User: The target is the pyridoxamine 5'-phosphate oxidase putative domain-containing protein from an Anaerolineaceae bacterium.

Target sequence: MSQSLSNSSIQDSLKYINVETYRRSGDGVQTPVWFVSSGGVYFILTRGDSGKVKRLHHNQAMKVAPCKMDGEVIGDWFEAEGTFVESEESVKAIKGLFDEKYGPLSRITNLFSRLQRKKRVFIKVTPKKL

Starting nanobody, numbered sequentially: QVQLQESGGGLVQAGGSLRLSCAASGTSYRIINMGWYRQAPGKERELVAGIFNGRIIIYADSVKGRFTISRDNAKNTVYLQMNSLKPEDTAVYYCAVLVTSAKYPDLYNEYWGQGTQVTVSS

In silico complex, binder last:
């Protein structure tokens, strides 16, 4: 048995993780998201009006795996819990991590968007310990 | 994954013209933005001209009336025609593209060219 029982090491050099969140029925819904890693946990950025946000409000359980932009999973799934980042201080710090990783082009591109800024939320993804 | 081939930079006298081109290849994703950015020594990279959402053209104020961006969709190629060049246009010019998945259009990836030097002498 050579598998890592506590291995949640998705390299920060990757751009996307797939997250599986659950309907009240128990059905899983998989969606790719941007992420950053820090301090043994991950943070994801998603629209506040997304289905995954609604699902996480009543069930914080999730599974996580690295993936491509189209959602194709490229590594092992692991179990985690998703909680919302609410304090202004934490939001500012986490936004800084996303700005650093996803770069100045994201900032410049957003200046030309014709869409109203959609509310975005950060979700803290804590791998389950064994 | 996406490969960007830039050309057209060089040395030119003030008042002269250059035409930059950038061809994008190697992707099945949608290219939704294409454009040119520049960075002079000691300065931040800035947008020069871009085509956004396939139809919205934006120019930096400093180049309006002198520079023209255009796109050949069949070749996934963007061009920057630079006329009436000034010494302050001296910079490394970068082509950039933004791609997205049709299934998950809120996710995107950006690709940058290696940059091409434009030097405008007086």
């Amino acid at each position: 048995m050579s598998q890592s029982l506590s291995n949640s090491s998705i390299q920060d050099s990757l751009k996307y993780i797939n997250v599986e969140t659950y309907r009240r029925s128990g059905d899983g819904v998989q969606t790719p998201v941007w992420f950053v890693s820090s301090g043994g946990v991950y943070f994801i950025l998603t629209r506040g009006d997304s289905g995954k946000v609604k699902r996480l409000h009543h069930n914080q359980a999730m599974k996580v795996a690295p993936c491509k932009m189209d959602g194709e999973v490229i590594g092992d799934w692991f179990e985690a819990e998703g909680t919302f980042v609410e304090s202004e201080e934490s939001v500012k710090a986490i936004k800084g991590l996303f700005d650093e990783k996803y770069g100045p082009l994201s900032r410049i591109t957003n200046l030309f968007s014709r869409l109203q800024r959609k509310k975005r939320v950060f979700i803290k993804v804590t791998p389950k310990k064994l | 994954q996406v490969q960007l081939q830039e050309s057209g930079g060089g040395l030119v006298q003030a008042g002269g013209s250059l035409r930059l081109s950038c061809a994008a290849s190697g992707t099945s994703y949608r290219i939704i933005n294409m454009g040119w950015y520049r960075q002079a020594p000691g300065k931040e990279r800035e947008l020069v001209a871009g085509i956004f959402n396939g139809r919205i053209i934006i120019y930096a104020d400093s180049v309006k009336g002198r520079f023209t961006i255009s796109r050949d969709n069949a070749k996934n190629t963007v061009y920057l025609q630079m006329n009436s060049l000034k010494p302050e246009d001296t910079a490394v010019y970068y082509c950039a593209v933004l791609v997205t998945s049709a299934k998950y259009p809120d996710l995107y990836n950006e690709y940058w060219g290696q940059g091409t030097q434009v030097t405008v002498s007086s």

Model: All structures and binding outcomes here are computed predictions, with no experiment behind them.

User: The first trial combines N33M, I56R and D106E. Where does it stand against the starting nanobody?

Model: Ahead in predicted binding, so it becomes the working design. In CDR1, N33 only grazes the target's T109, whereas M33 packs against its I108. In CDR2, R56 brushes target F112 and L115, where I56 had no steady contact. In CDR3, E106 loses the salt bridge D106 made with target R47. Added hydrophobic packing may outweigh that loss, but no swap can be credited alone.

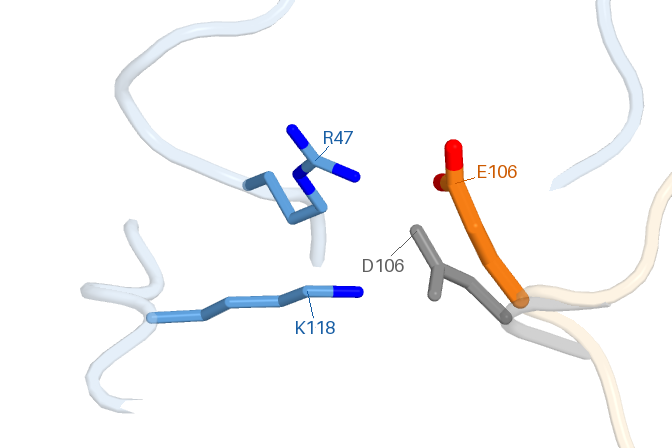
D106E near target R47 and K118, with the old side chain gray, the new one orange and target residues blue. Throughout, dashed lines are the polar contacts of just the one model drawn; the text follows the consensus of the predictions, so the two can differ.

User: I only want swaps that improve binding. Do Y108G and E110Y together qualify?

Model: They don't; predicted binding goes down, and the pose is uncertain. In the working design's CDR3, Y108 lies against target W34 and T109 and hydrogen-bonds through its backbone to Y16, while E110 touches target L105. Glycine removes the ring and may loosen the loop, though either swap could be responsible.

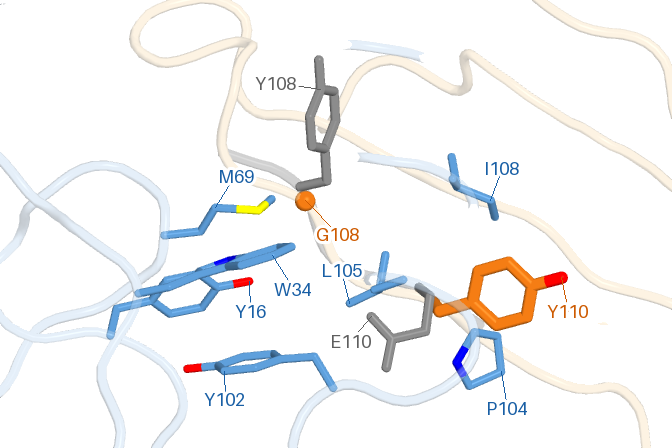
Y108G and E110Y near target Y16, W34, P104 and L105.

User: Are Y29L, V97S and N109W likely to reinforce the interaction?

Model: No, they likely undermine it badly, and no reliable pose emerges. The binder's Y29 rests on target M69, N109 hydrogen-bonds to target K15, and V97 has no steady contact. Tryptophan may fit poorly in that polar spot, but the cause is unresolved.

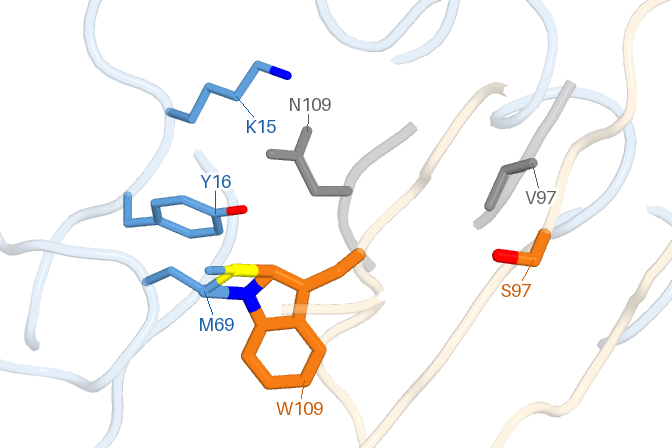
N109W and V97S with target K15, Y16 and M69.

User: Where does E110L alone stand relative to the working design?

Model: Far ahead in the predictions, and it is carried forward. The glutamate touches only target L105, while leucine covers both P104 and L105. This nonpolar helical surface probably suits a hydrocarbon side chain better than a charge. The binder's I32, F52 and L98 also gain contacts with target F112, L115 and I108 respectively, while its framework Y37 and L47 lose their hold on that helix.

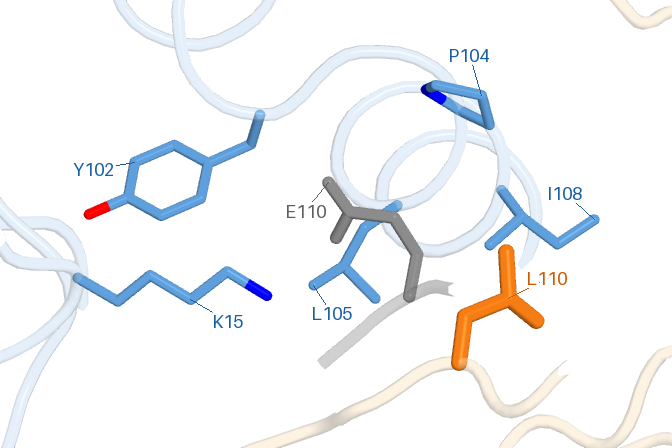
E110L beside target P104, L105 and I108.

User: Does F52Y with L110F count as an improvement?

Model: It doesn't; predicted binding falls sharply. In CDR2, F52 spans target I108, F112 and L115, but tyrosine keeps only F112. The binder's F110 trades target P104 for I108, and its E106 loses a hydrogen bond to target T46. The added hydroxyl, the bulkier residue at 110, or both may disturb a close fit.

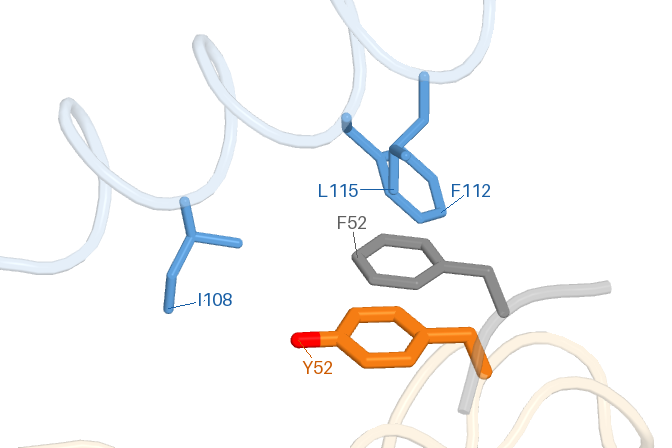
F52Y beside target I108, F112 and L115.

User: Would L107M and N109Q strengthen the interaction?

Model: Yes, they likely strengthen it, and both join the working design. In CDR3, M107 retains leucine's contacts with target Y16, P32, V33 and M69 but gives up W34. Q109 sits against target M69, as N109 did. The binder's L98 picks up target T109, while its I58 leaves L111. These small shifts don't clearly explain the gain.

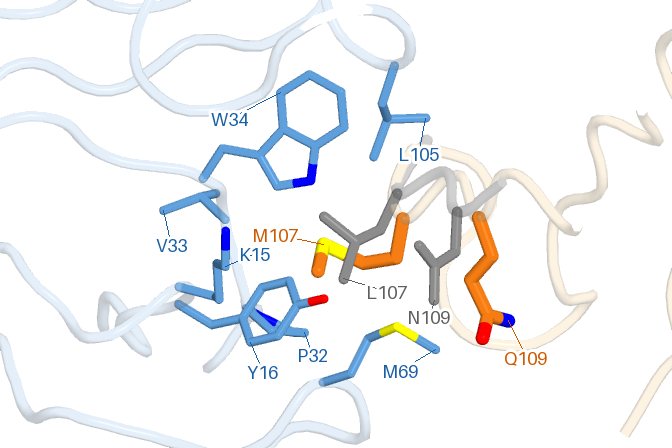
L107M and N109Q among target Y16, P32, V33, W34 and M69.

User: How does Y108T with Q109I compare?

Model: It falls behind in predicted binding. The binder's Y108 now packs against target T109 and F112. Threonine hydrogen-bonds to T109 but loses F112, while I109 keeps glutamine's contact with target M69. The new bond may not repay the lost ring, though both swaps also put β-branched residues into the loop.

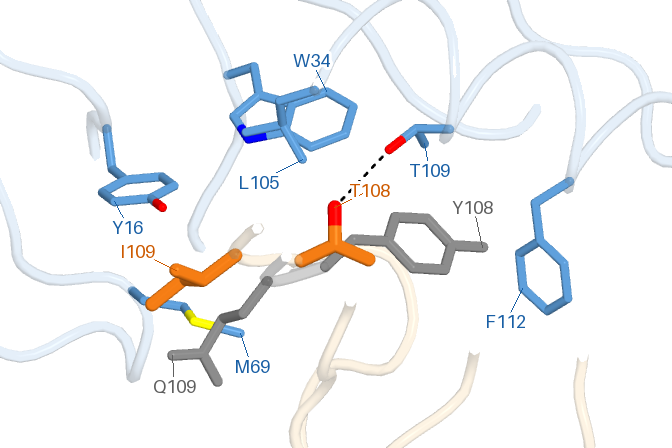
Y108T and Q109I near target M69, T109 and F112.

User: Do F52K and Y104N make the cut for better binding?

Model: They don't; predicted binding drops steeply, with no trustworthy pose. The working design's F52 covers target I108, L111, F112 and L115, an unwelcoming patch for a charge. Its Y104, in CDR3, lies against target T31, P32 and D70. Losing either ring could be costly.

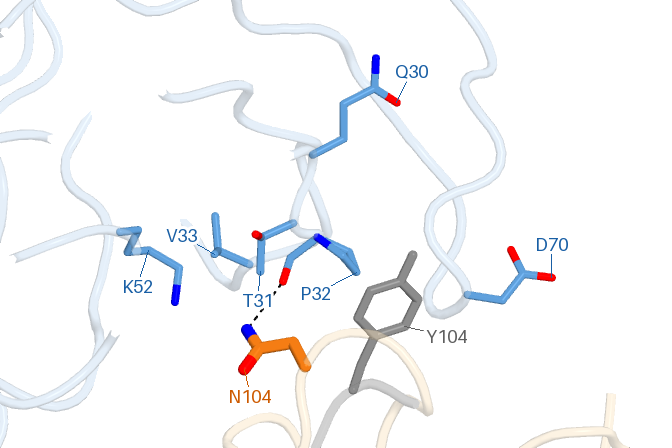
Y104N near target T31, P32 and D70.

User: Are I58S, E106V and Y108W likely to reinforce binding?

Model: No, they likely weaken it greatly. In CDR2, S58 loses isoleucine's contact with target L115. The working design's E106 hydrogen-bonds to target T46 and the R47 backbone and forms a salt bridge with target K52; valine loses all of this. W108 touches more than tyrosine did, adding target L105, I108 and a backbone bond to Y16, but extra contacts at one position don't rescue the combination.

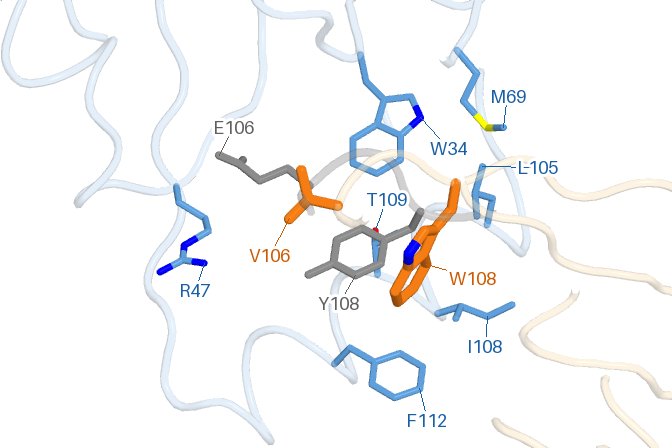
Y108W and E106V with target R47, L105, I108, T109 and F112.

User: Where does L98N land against the working design?

Model: Far behind in the predictions. The CDR3 leucine packs against target I108 and T109, whereas asparagine only skims L105 and I108. The binder's M33 and F52 also lose target I108, suggesting that L98 supports a shared hydrophobic cluster that a polar amide cannot maintain.

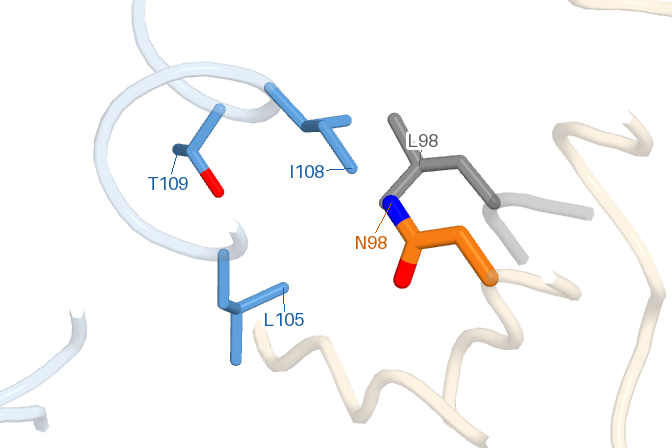
L98N beside target L105, I108 and T109.

User: Does the reversal L110E qualify as a gain?

Model: It doesn't; predicted binding goes down heavily. Glutamate still touches target L105 and gains a hydrogen bond to its backbone, but loses P104. The binder's E106 also loses its bond to target T46. A new hydrogen bond seems a poor exchange for leucine's nonpolar cover.

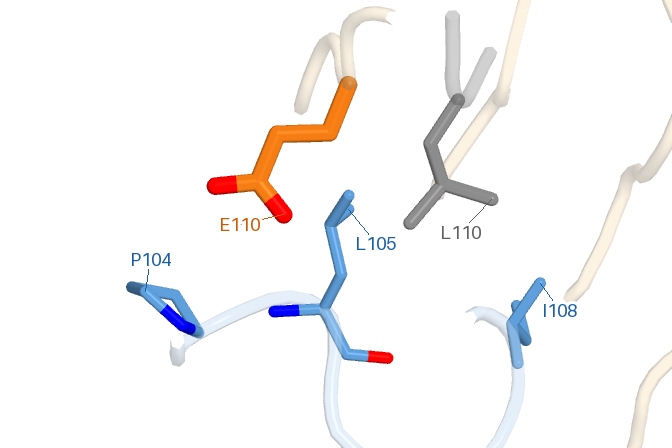
L110E beside target P104, L105 and I108.

User: Is the interaction likely to benefit from F52V, N53E and Y104K?

Model: No, it likely suffers badly, and the binder's placement is uncertain. Valine offers less surface than F52 for the target's helix, and lysine replaces the ring lying against target P32. The binder's N53, in CDR2, has no steady contact to lose. Ring loss is a plausible cause, but it isn't isolated.

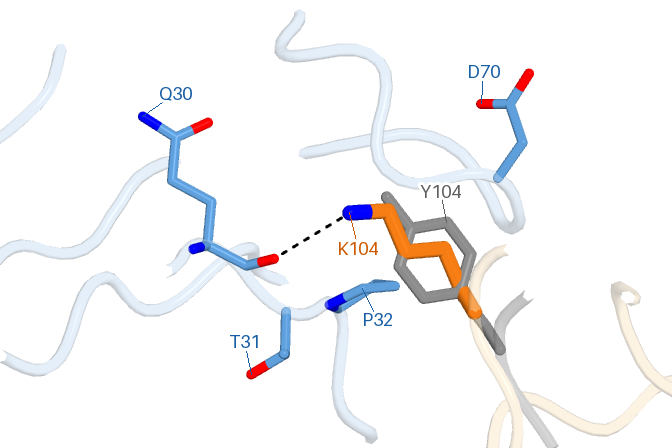
Y104K near target T31, P32 and D70.

User: How does L110N rank against the working design?

Model: Well behind in predicted binding. Asparagine keeps target L105 but loses P104, and the binder's F52 slips off target L111 and L115. Since this side chain is neutral and near leucine's size, the position seems to need hydrophobic character, beyond simply lacking a charge.

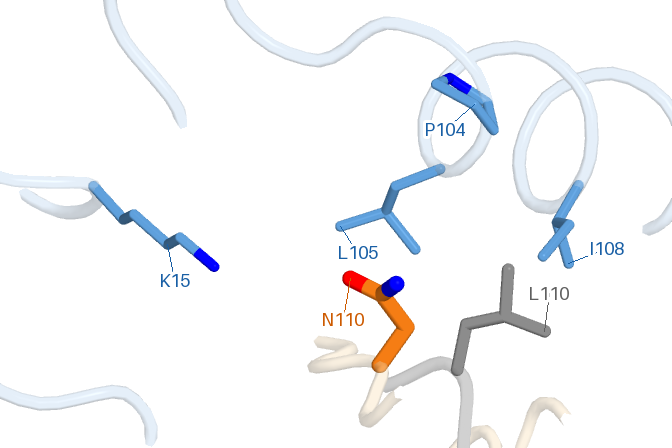
L110N beside target P104, L105 and I108.

User: Do N53E, Y108V and L110Y earn a place by improving binding?

Model: They don't; predicted binding plunges, and no dependable pose is found. The binder's N53 has no steady partner, but Y108V removes the ring against target T109 and F112, and L110Y puts a larger ring where leucine meets P104 and L105. Shrinking one side chain while enlarging another may spoil the fit.

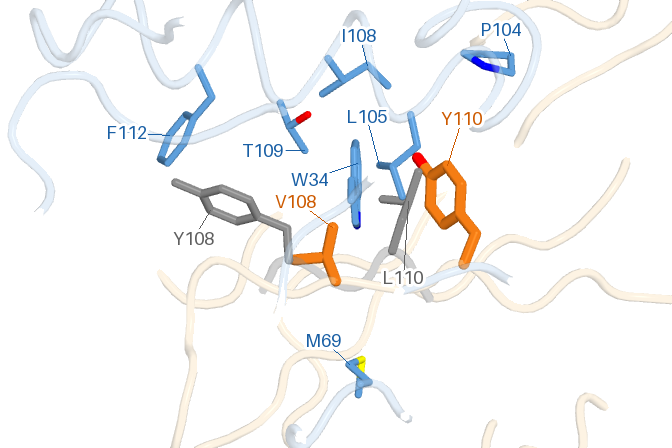
Y108V and L110Y near target P104, L105, T109 and F112.

User: Would M33F and F52Q reinforce the interaction?

Model: No, they likely undermine it severely. The binder's F33 meets target F112 in place of methionine's partner, I108. Q52 touches F112 and hydrogen-bonds to its backbone, but abandons I108, L111 and L115. The binder's R56 and I58 also lose target L115, so broad coverage of the helix appears to shrink toward one spot.

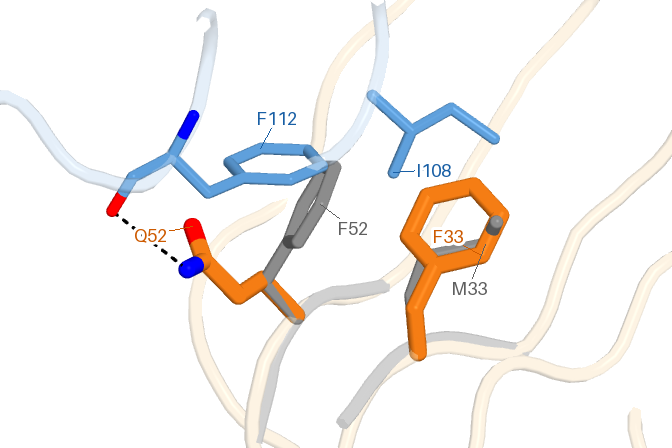
F52Q and M33F near target I108 and F112, with the old binder overlaid on the new pose.

User: Where does E106I stand?

Model: Far behind the working design, by prediction. Isoleucine still lies against target R47, but loses the hydrogen bonds to T46 and the R47 backbone and the salt bridge with target K52. This lone swap suggests the pocket needs a polar partner, probably an acidic one.

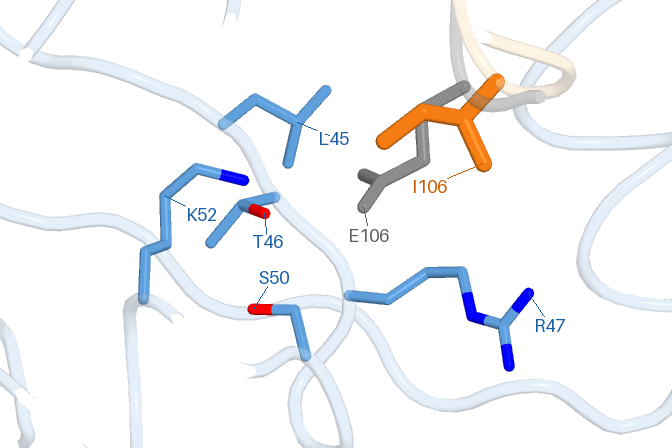
E106I among target T46, R47, S50 and K52.

User: Do F52W, N53D and L110I qualify as an improvement?

Model: They don't; predicted binding is much lower. Despite its size, the binder's W52 retains only target F112. D53, like N53, makes no steady contact, and I110 loses target P104 and merely grazes L105 and I108. Both contact positions stay hydrophobic, so shape probably matters too, though the swaps aren't separated.

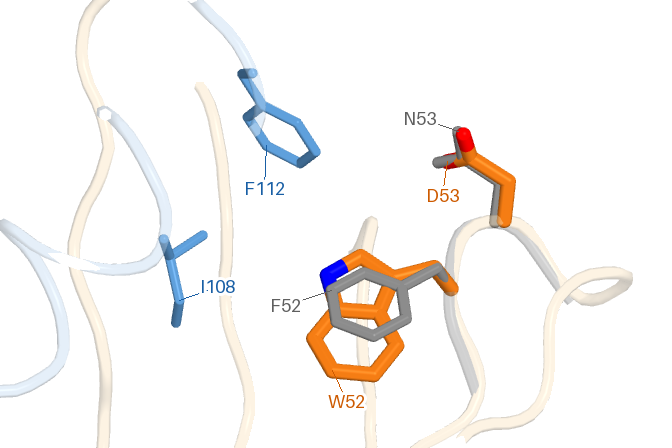
F52W and N53D near target I108 and F112, with the old binder overlaid on the new pose.

User: Which design is best overall?

Model: The working design from the sixth trial, carrying N33M, I56R, D106E, L107M, N109Q and E110L. Its modelled interface is confident, and its predicted binding is far better than the starting nanobody's.

Final sequence: QVQLQESGGGLVQAGGSLRLSCAASGTSYRIIMMGWYRQAPGKERELVAGIFNGRRIIYADSVKGRFTISRDNAKNTVYLQMNSLKPEDTAVYYCAVLVTSAKYPEMYQLYWGQGTQVTVSS

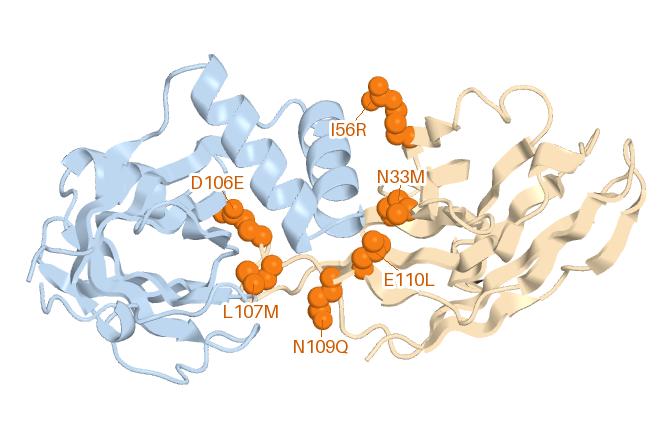
The whole final complex, with the target pale blue, the binder pale orange and changed side chains as orange spheres.

User: What does this target want from a binder?

Model: The predictions favor well-fitted hydrophobic cover along the target's helical stretch from P104 to L115. The binder supplies L110 against P104 and L105, L98 and M33 against I108, Y108 against T109 and F112, and F52 across I108, L111, F112 and L115. They also favor an acidic E106 facing target T46, R47 and K52. Nearby, the binder's aromatic Y104 and nonpolar M107 cover target P32 and its neighbors, and Q109 meets M69.

Single swaps give the firmest guidance: keep leucine at binder positions 98 and 110, avoiding polar replacements, and keep glutamate at 106 over a hydrophobic residue. Every variant replacing F52, Y104 or Y108 also scores lower in predicted binding, but always alongside other swaps, so keeping those rings is a more tentative preference. Avoid trading broad nonpolar packing for a stray hydrogen bond, or assuming that a bigger ring fits better.